# Antibody variants against a STAS domain-containing protein

A glutamine stands out at this site, a polar side chain on a helix otherwise rich in alanine, valine and leucine. The target is a STAS domain-containing protein from Alphaproteobacteria, and the binder is an antibody Fv. All structures and binding outcomes here are computed, not measured.

Target: MSVRLDGPVIRLEGACRVEDAEPLLSFLQEEPGRVVDLSAAGGLHAAVVQVLLALRPPLAGPPGDPFTERWLAPLLAGPPPG

Starting design: VH: QVQLQESGPGLVKPSETLSLTCTVSGFSLILYMYHWVRQAPGKGLEWLGVIFSAGLAYYNTPFTSRLTISVDTSKNQFSLKLSSVTAADTAVYYCARTDIYGNAHWGQGTLVTVSS VL: EIVLTQSPDFQSVTPKEKVTITCRASQSVYNDLHWYQQKPDQSPKLLIKHATTLMSGIPSRFSGSGSGTDFTLTINSLEAEDAATYYCQQDEGITETFGQGTKLEIK

Predicted complex (target, then binder):
């Protein structure tokens, strides 16, 4: 279980696989103000990345994974498309 | 049911840029990933790359210097440009859409021949 | 890069027999392994997603098993319409790969 709800924070821990995408989506749809913590996350499956890009939740601090920090986090901070 | 349709020139000269477009019925920016895959005559499937609806693209390693995938949401399209083509780039090119639940839908494919 | 190696490359099979195709990944892909069927001059068709989940509309004679590095596609009672090339495909990370394909022909 790589995605865990901790009060108002959704924590992604370790390698985040395809099965984590649906719980992540549900947590964000249930309470859109929830914050996502990527500090303990490893690699993210494309499905998880897509949920993050579609919903653009606020992040609780920097991602732990270098790829996520360098390439993905700036896109998550930008305005959503269209 | 979503439909994807590839379009573009069927013949491209060596050293030029191969350019294809995929038009997607019911194009959505939410929770979909858009792929290009090719298949040389008599050969297997080769994944080229993916673009997320936010314009973020990732490419198969051999193509990182030659391949660009882009999206135009106003036209319900995503596109492929492959520069400096050779005969080895002759293939049927497929576009495909996947979602976060693992479902996949494919276009019918379009043959592109690289020849003088 | 994750390499998927299928076995066999080719098999000629009698109708109604059981067919087994294997796919081995060079490193764990967990359950992010999918099976496609491709008939001549057609687009690939997704048969099984996430190693074991049969797609809607696919006959129940198809099944998938395995996890990690070793995966199997099984056709329990082969029908003539099953003559096709079968590919495994992984999407464990953001980039994807296909196996080299297994061609099934009917005797």
């Amino acid at each position: 279980m790589s995605v865990r709800l901790d009060g108002p924070v959704i924590r992604l821990e370790g390698a985040c696989r395809v099965e984590d995408a649906e719980p992540l989506l549900s947590f964000l749809q249930e309470e859109p103000g929830r914050v996502v913590d990527l500090s303990a996350a490893g690699g993210l499956h494309a499905a998880v990345v897509q949920v993050l890009l579609a919903l653009r939740p606020p992040l609780a601090g920097p991602p732990g994974d270098p790829f996520t920090e360098r390439w993905l986090a700036p896109l998550l901070a930008g305005p959503p498309p269209g | 049911q979503v439909q994807l349709q590839e379009s573009g020139p069927g013949l491209v000269k060596p050293s030029e840029t191969l350019s294809l477009t995929c038009t997607v019925s019911g194009f959505s920016l939410i929770l979909y990933m858009y792929h290009w895959v090719r298949q040389a005559p008599g050969k297997g499937l080769e994944w080229l790359g993916v673009i997320f609806s936010a314009g973020l693209a990732y490419y198969n390693t051999p193509f990182t210097s030659r391949l660009t995938i882009s999206v135009d949401t106003s036209k319900n399209q995503f596109s492929l440009k492959l520069s400096s083509v050779t005969a080895a780039d002759t293939a049927v090119y497929y576009c495909a859409r996947t979602d976060i639940y693992g479902n996949a839908h494919w276009g019918q494919g379009t043959l592109v021949t690289v020849s003088s | 890069e994750i390499v998927l190696t299928q076995s066999p490359d080719f098999q000629s099979v009698t109708p109604k027999e059981k067919v087994t195709i294997t796919c081995r990944a060079s490193q764990s892909v967990y359950n992010d392994l999918h099976w496609y069927q491709q008939k001549p001059d057609q687009s690939p068709k997704l048969l099984i997603k996430h190693a074991t989940t049969l797609m809607s509309g696919i006959p129940s004679r198809f099944s998938g098993s395995g996890s990690g590095t070793d995966f199997t596609l099984t056709i329990n009672s082969l029908e003539a319409e099953d003559a096709a090339t079968y590919y495994c495909q992984q999407d464990e990370g953001i980039t994807e790969t296909f196996g080299q394909g297994t061609k099934l022909e009917i005797k």

Numbering is sequential along each chain and follows no antibody scheme. The starting design is the first running best.

## 1. Heavy-chain phenylalanine 52 to arginine

Heavy-chain Phe52, in CDR-H2, rests against target Ala46, Val49, Gln50 and Leu53. Arginine here is predicted to disfavor binding, and the change is dropped. The variant has no reliably modelled pose, but a flexible, charged side chain probably suits this largely nonpolar patch poorly.

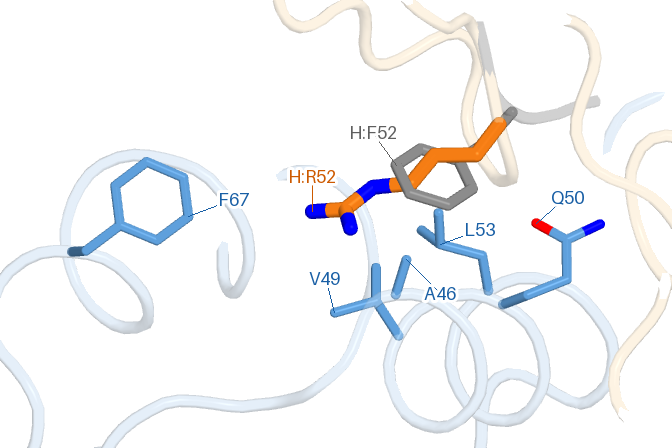
Heavy-chain phenylalanine 52 (gray) to arginine (orange), overlaid on the earlier pose, with target Ala46, Val49, Gln50, Leu53 and Phe67 in blue. Here and below, any dashes link polar atoms that lie close in one sampled model; the description keeps to bonds found in a majority of the models.

## 2. Heavy-chain phenylalanine 52 to isoleucine

The same ring, covering the target helix from Ala46 to Leu53, gives way to isoleucine. Predicted binding is impaired, so phenylalanine stays. The pose is again uncertain. Hydrophobicity alone appears insufficient, and the ring's breadth may matter.

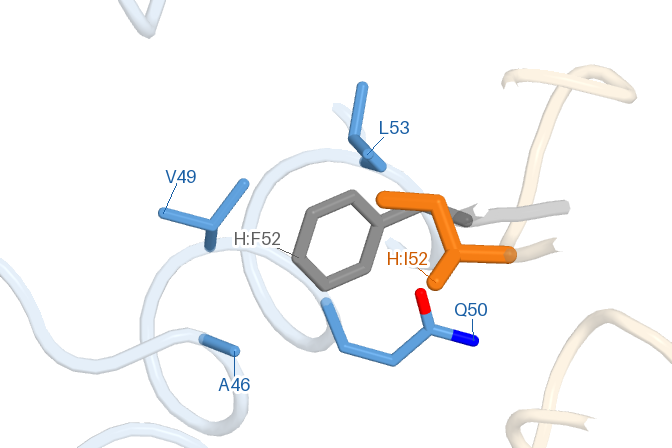
Heavy-chain phenylalanine 52 to isoleucine, with target Ala46, Val49, Gln50 and Leu53.

## 3. Heavy-chain leucine 31 to tyrosine

Heavy-chain Leu31, in CDR-H1, only grazes target Gln50. Placed in the running best, tyrosine seems unfavorable to predicted binding and is not kept. No dependable pose emerges, so crowding by the larger ring is only a guess.

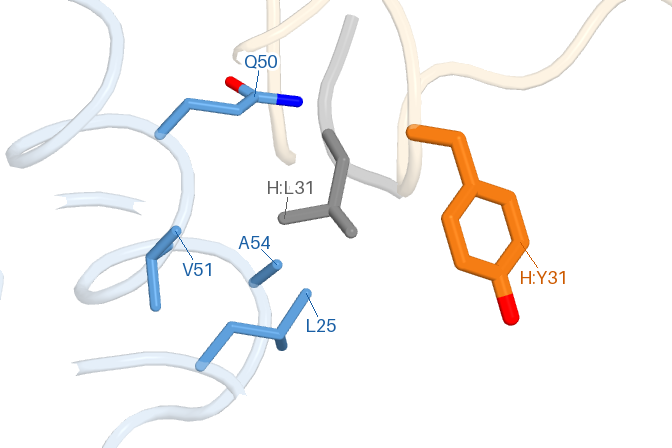
Heavy-chain leucine 31 to tyrosine, with target Leu25, Gln50, Val51 and Ala54.

## 4. Heavy-chain leucine 56 to isoleucine

Heavy-chain Leu56, in CDR-H2, lies against target Leu53 and Leu75. Should the binder carry isoleucine, its affinity is expected to hold steady, so leucine stays. Isoleucine reaches the same partners, consistent with its similar size and hydrophobicity. Light-chain Asp91 gains a hydrogen bond to target His45, without evident net benefit.

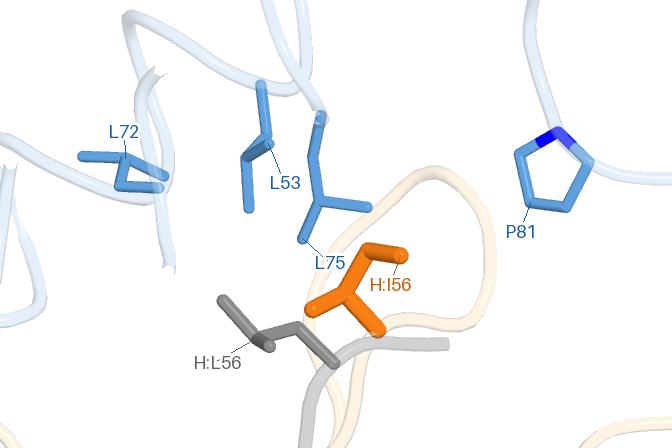
Heavy-chain leucine 56 to isoleucine, with target Leu53, Leu72, Leu75 and Pro81.

## 5. Light-chain tyrosine 30 to aspartate

Light-chain Tyr30, in CDR-L1, leans on target Arg17. Aspartate at this position disfavors predicted binding and is set aside. A salt bridge is chemically plausible, but no trustworthy pose supports one. The arginine may be better served by a broad aromatic face.

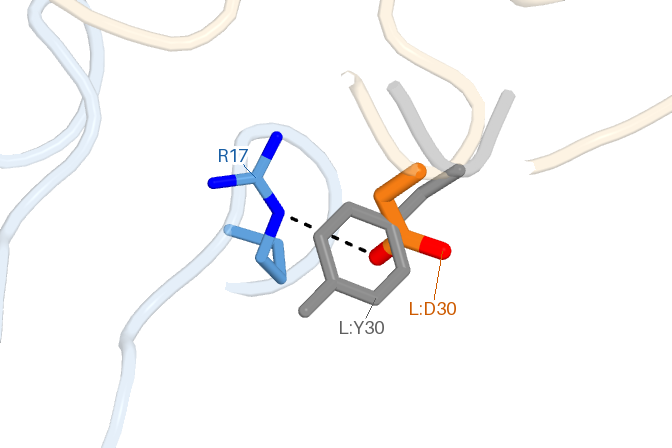
Light-chain tyrosine 30 to aspartate, with target Arg17.

## 6. Light-chain tyrosine 30 to glutamate

Glutamate, a longer acid, replaces the same tyrosine beside target Arg17. What follows is a predicted impairment, and tyrosine stays. Although the complex cannot be placed with confidence, the two acids together suggest that opposite charge does not make up for the ring's packing.

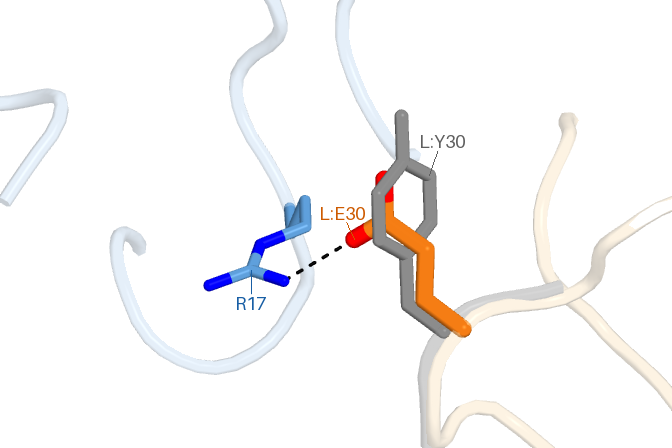
Light-chain tyrosine 30 to glutamate, with target Arg17.

## 7. Light-chain aspartate 32 to isoleucine

Light-chain Asp32, in CDR-L1, holds its negative charge near that of target Glu19. Isoleucine appears unfavorable to modelled binding and is not adopted. The pose is unresolved. Removing the charge is evidently not enough, perhaps because isoleucine is too bulky or too nonpolar for this spot.

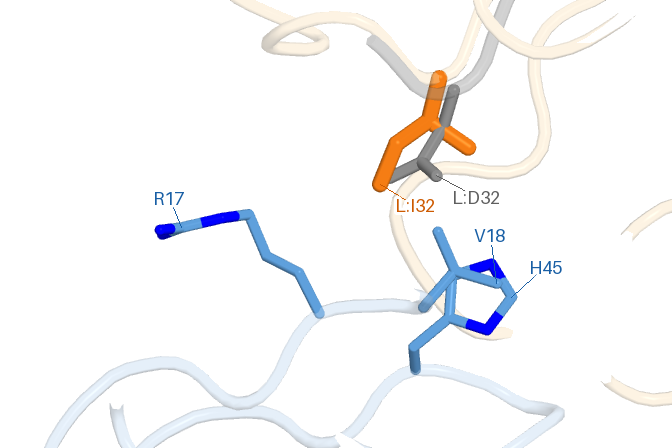
Light-chain aspartate 32 to isoleucine, with target Arg17, Val18 and His45.

## 8. Light-chain aspartate 32 to threonine

The same aspartate near target Glu19 now becomes threonine. With this change, predicted affinity rises sharply, and the variant becomes the running best. Light-chain Thr32 nestles against target Val18. It probably relieves the repulsion while being small and polar enough to fit where isoleucine does not.

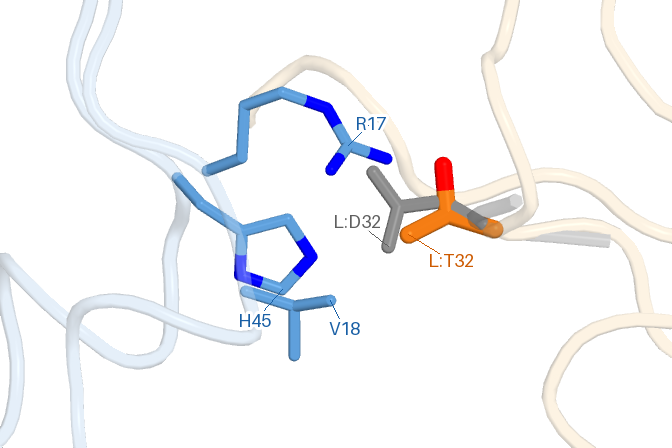
Light-chain aspartate 32 to threonine, with target Arg17, Val18 and His45.

## 9. Heavy-chain serine 53 to proline

Heavy-chain Ser53, in CDR-H2, makes a backbone hydrogen bond to target Gln50 and contacts target Leu53 and Ala54. Proline here is predicted to favor binding and is carried forward.

Its ring sits against target Gln50. Heavy-chain Ile30 and Met33 gain packing with target Ala54 and Ala47 respectively, and light-chain Gly93 forms a backbone-to-backbone hydrogen bond with target Ala46. Heavy-chain Tyr32 loses its backbone bond to target Gln50. Proline may stiffen the loop in a shape that seats both chains better.

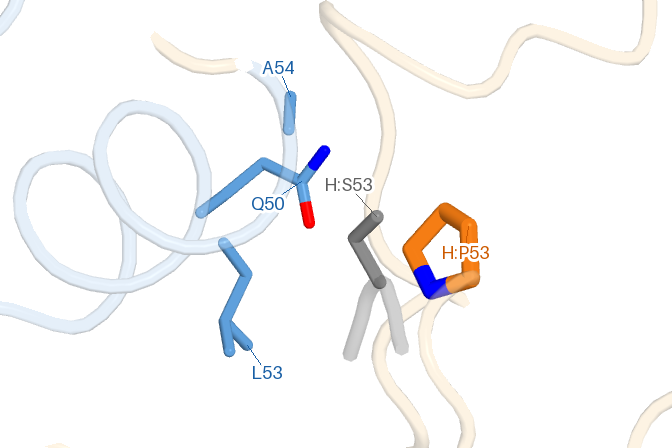
Heavy-chain serine 53 to proline, with target Gln50, Leu53 and Ala54.

## 10. Light-chain histidine 50 to leucine

Light-chain His50, which contacts target Val18 from CDR-L2, is changed to leucine. No net effect on binding is predicted, and histidine stays. Leucine meets the same valine while light-chain Thr32 loses contact with it, so any hydrophobic gain may be offset.

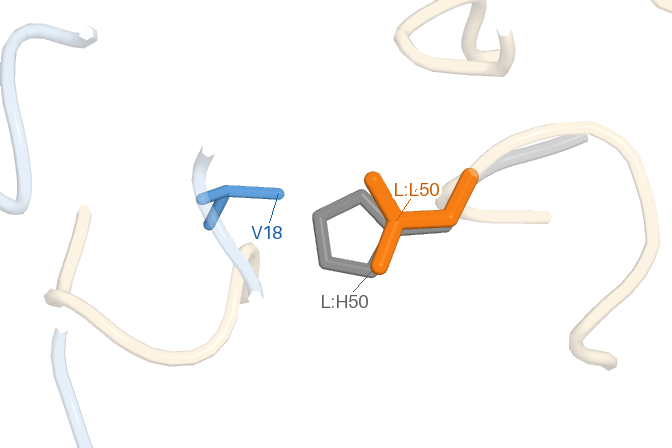
Light-chain histidine 50 to leucine, with target Val18.

## 11. Heavy-chain leucine 56 to lysine

Heavy-chain Leu56 still adjoins target Leu53 and Leu75. In the running best, lysine seems strongly unfavorable to predicted binding and is rejected. No reliable pose is available. Since isoleucine is tolerated, the likely cost is placing a charge against the target's leucines.

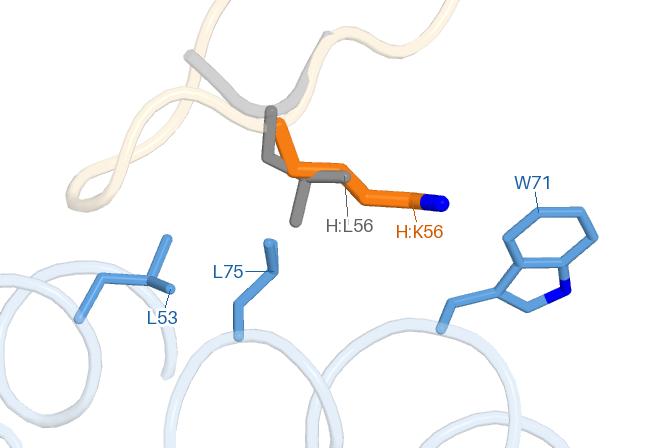
Heavy-chain leucine 56 to lysine, overlaid on the earlier pose, with target Leu53, Trp71 and Leu75.

## 12. Heavy-chain isoleucine 30 to lysine

Heavy-chain Ile30, in CDR-H1, touches target Ala54 and hydrogen-bonds through its backbone to target Gln50. Should lysine replace it, computed affinity stays about level, so isoleucine remains.

Lysine only brushes those partners, while heavy-chain Leu31 picks up target Leu25. Light-chain Thr32 leaves target Val18, and light-chain Asp91 and Gly93 lose hydrogen bonds to target His45 and Ala46 respectively. These contacts do not readily explain the neutral result.

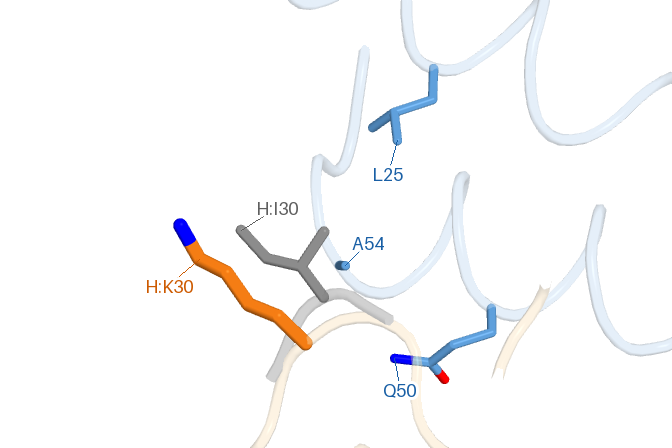
Heavy-chain isoleucine 30 to lysine, with target Leu25, Gln50 and Ala54.

## 13. Heavy-chain alanine 54 to methionine

Heavy-chain Ala54, in CDR-H2, abuts target Leu53. Methionine here disfavors modelled binding and is not kept. It retains that contact and reaches target Pro81, but the backbone bond between light-chain Gly93 and target Ala46 disappears. The added bulk may shift how the antibody sits.

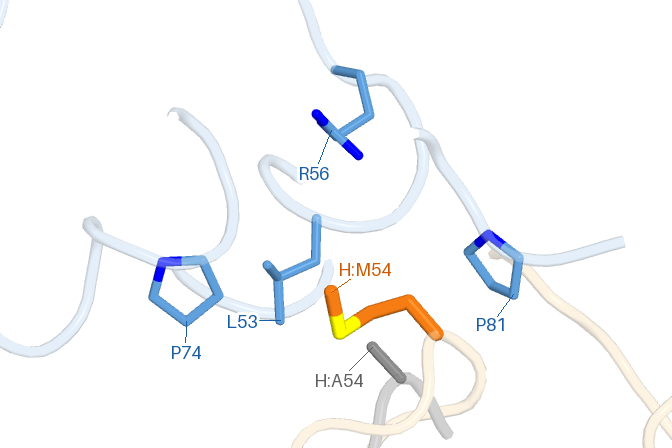
Heavy-chain alanine 54 to methionine, with target Leu53, Arg56, Pro74 and Pro81.

## 14. Heavy-chain tyrosine 58 to methionine

Heavy-chain Tyr58, which meets target Phe67 from CDR-H2, is changed to methionine. Predicted binding is enhanced, making this the running best. The partner is unchanged, so the contacts alone give no explanation. A flexible, nonpolar side chain may simply fit the target's ring more comfortably.

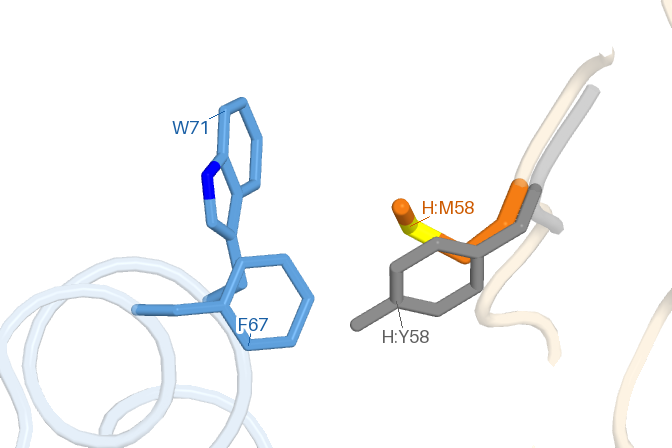
Heavy-chain tyrosine 58 to methionine, with target Phe67 and Trp71.

## 15. Heavy-chain tyrosine 101 to phenylalanine

Heavy-chain Tyr101, in CDR-H3, lies along target Glu22. Phenylalanine seems inconsequential for predicted binding, and tyrosine is retained. The ring keeps the same contact, suggesting that the hydroxyl contributes little.

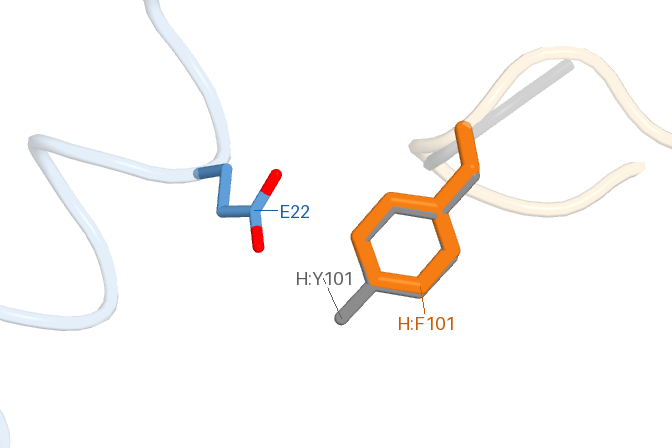
Heavy-chain tyrosine 101 to phenylalanine, with target Glu22.

## 16. Light-chain aspartate 91 to glycine

Light-chain Asp91, in CDR-L3, hydrogen-bonds to target His45 through both backbone and side chain. Should the binder carry glycine, its affinity is predicted to fall steeply, so aspartate stays. Only the backbone bond survives, and light-chain Thr32 parts from target Val18. The lost polar contact and a looser loop may both contribute.

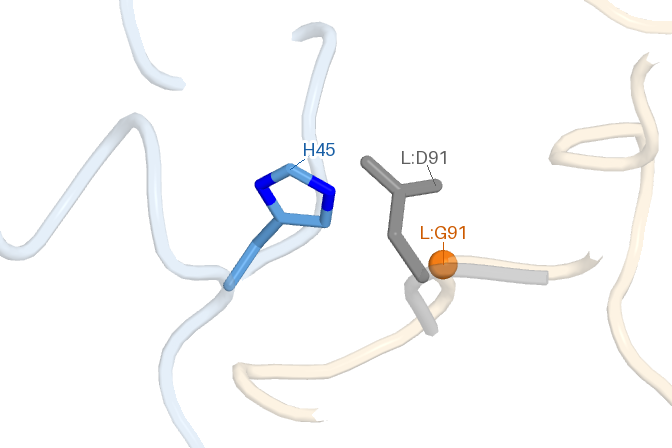
Light-chain aspartate 91 to glycine, with target His45.

## 17. Heavy-chain phenylalanine 52 to histidine

Heavy-chain Phe52 continues to span target Ala46, Val49, Gln50 and Leu53. Histidine here strongly disfavors predicted binding and is discarded. Of those partners it keeps only Leu53. Heavy-chain Leu29 and Ile30 lose their backbone bonds to target Gln50, and heavy-chain Met33 loses target Ala47. A smaller, more polar ring apparently cannot hold this patch, unsettling its neighbors too.

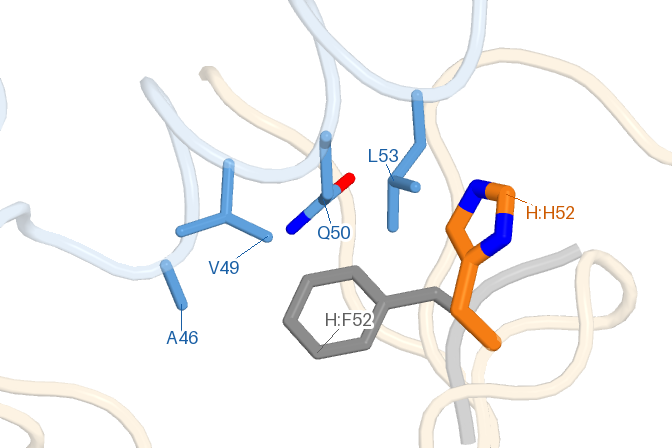
Heavy-chain phenylalanine 52 to histidine, with target Ala46, Val49, Gln50 and Leu53.

## The best design and what the target favors

The best design combines light-chain aspartate 32 to threonine, heavy-chain serine 53 to proline and heavy-chain tyrosine 58 to methionine. It is predicted to bind far better than the start, and its interface is modelled with confidence.

Final design: VH: QVQLQESGPGLVKPSETLSLTCTVSGFSLILYMYHWVRQAPGKGLEWLGVIFPAGLAMYNTPFTSRLTISVDTSKNQFSLKLSSVTAADTAVYYCARTDIYGNAHWGQGTLVTVSS VL: EIVLTQSPDFQSVTPKEKVTITCRASQSVYNTLHWYQQKPDQSPKLLIKHATTLMSGIPSRFSGSGSGTDFTLTINSLEAEDAATYYCQQDEGITETFGQGTKLEIK

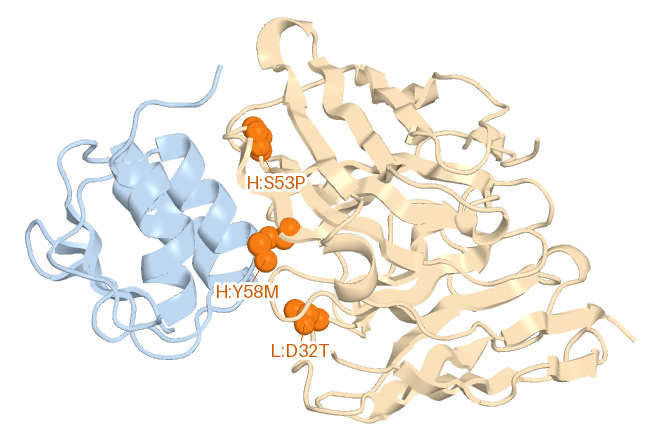
The final complex, with the target pale blue, the binder pale orange and side chains that differ from the start as orange spheres.

On the heavy chain, the predictions favor well-fitted nonpolar side chains: Phe52 across the target helix, leucine or isoleucine at 56 against target Leu53 and Leu75, and Met58 against target Phe67. They also prefer Pro53 and a small Ala54 in that binder loop. Target Gln50 takes backbone hydrogen bonds from heavy-chain Leu29 and Ile30. Heavy-chain Met33 and Ile100 and light-chain Ile94 add packing, though no trial tests them.

On the light chain, the predictions favor Tyr30 beside target Arg17, small, neutral Thr32 near target Val18 and Glu19, and Asp91 bonded to target His45. Light-chain position 50 and heavy-chain positions 30 and 101 each tolerate the one alternative tried.

The predictions argue against arginine, isoleucine or histidine at heavy-chain 52, lysine at 56, and the bulkier replacements tried at 31 and 54. On the light chain, they discourage acids at 30, aspartate or isoleucine at 32, and glycine at 91.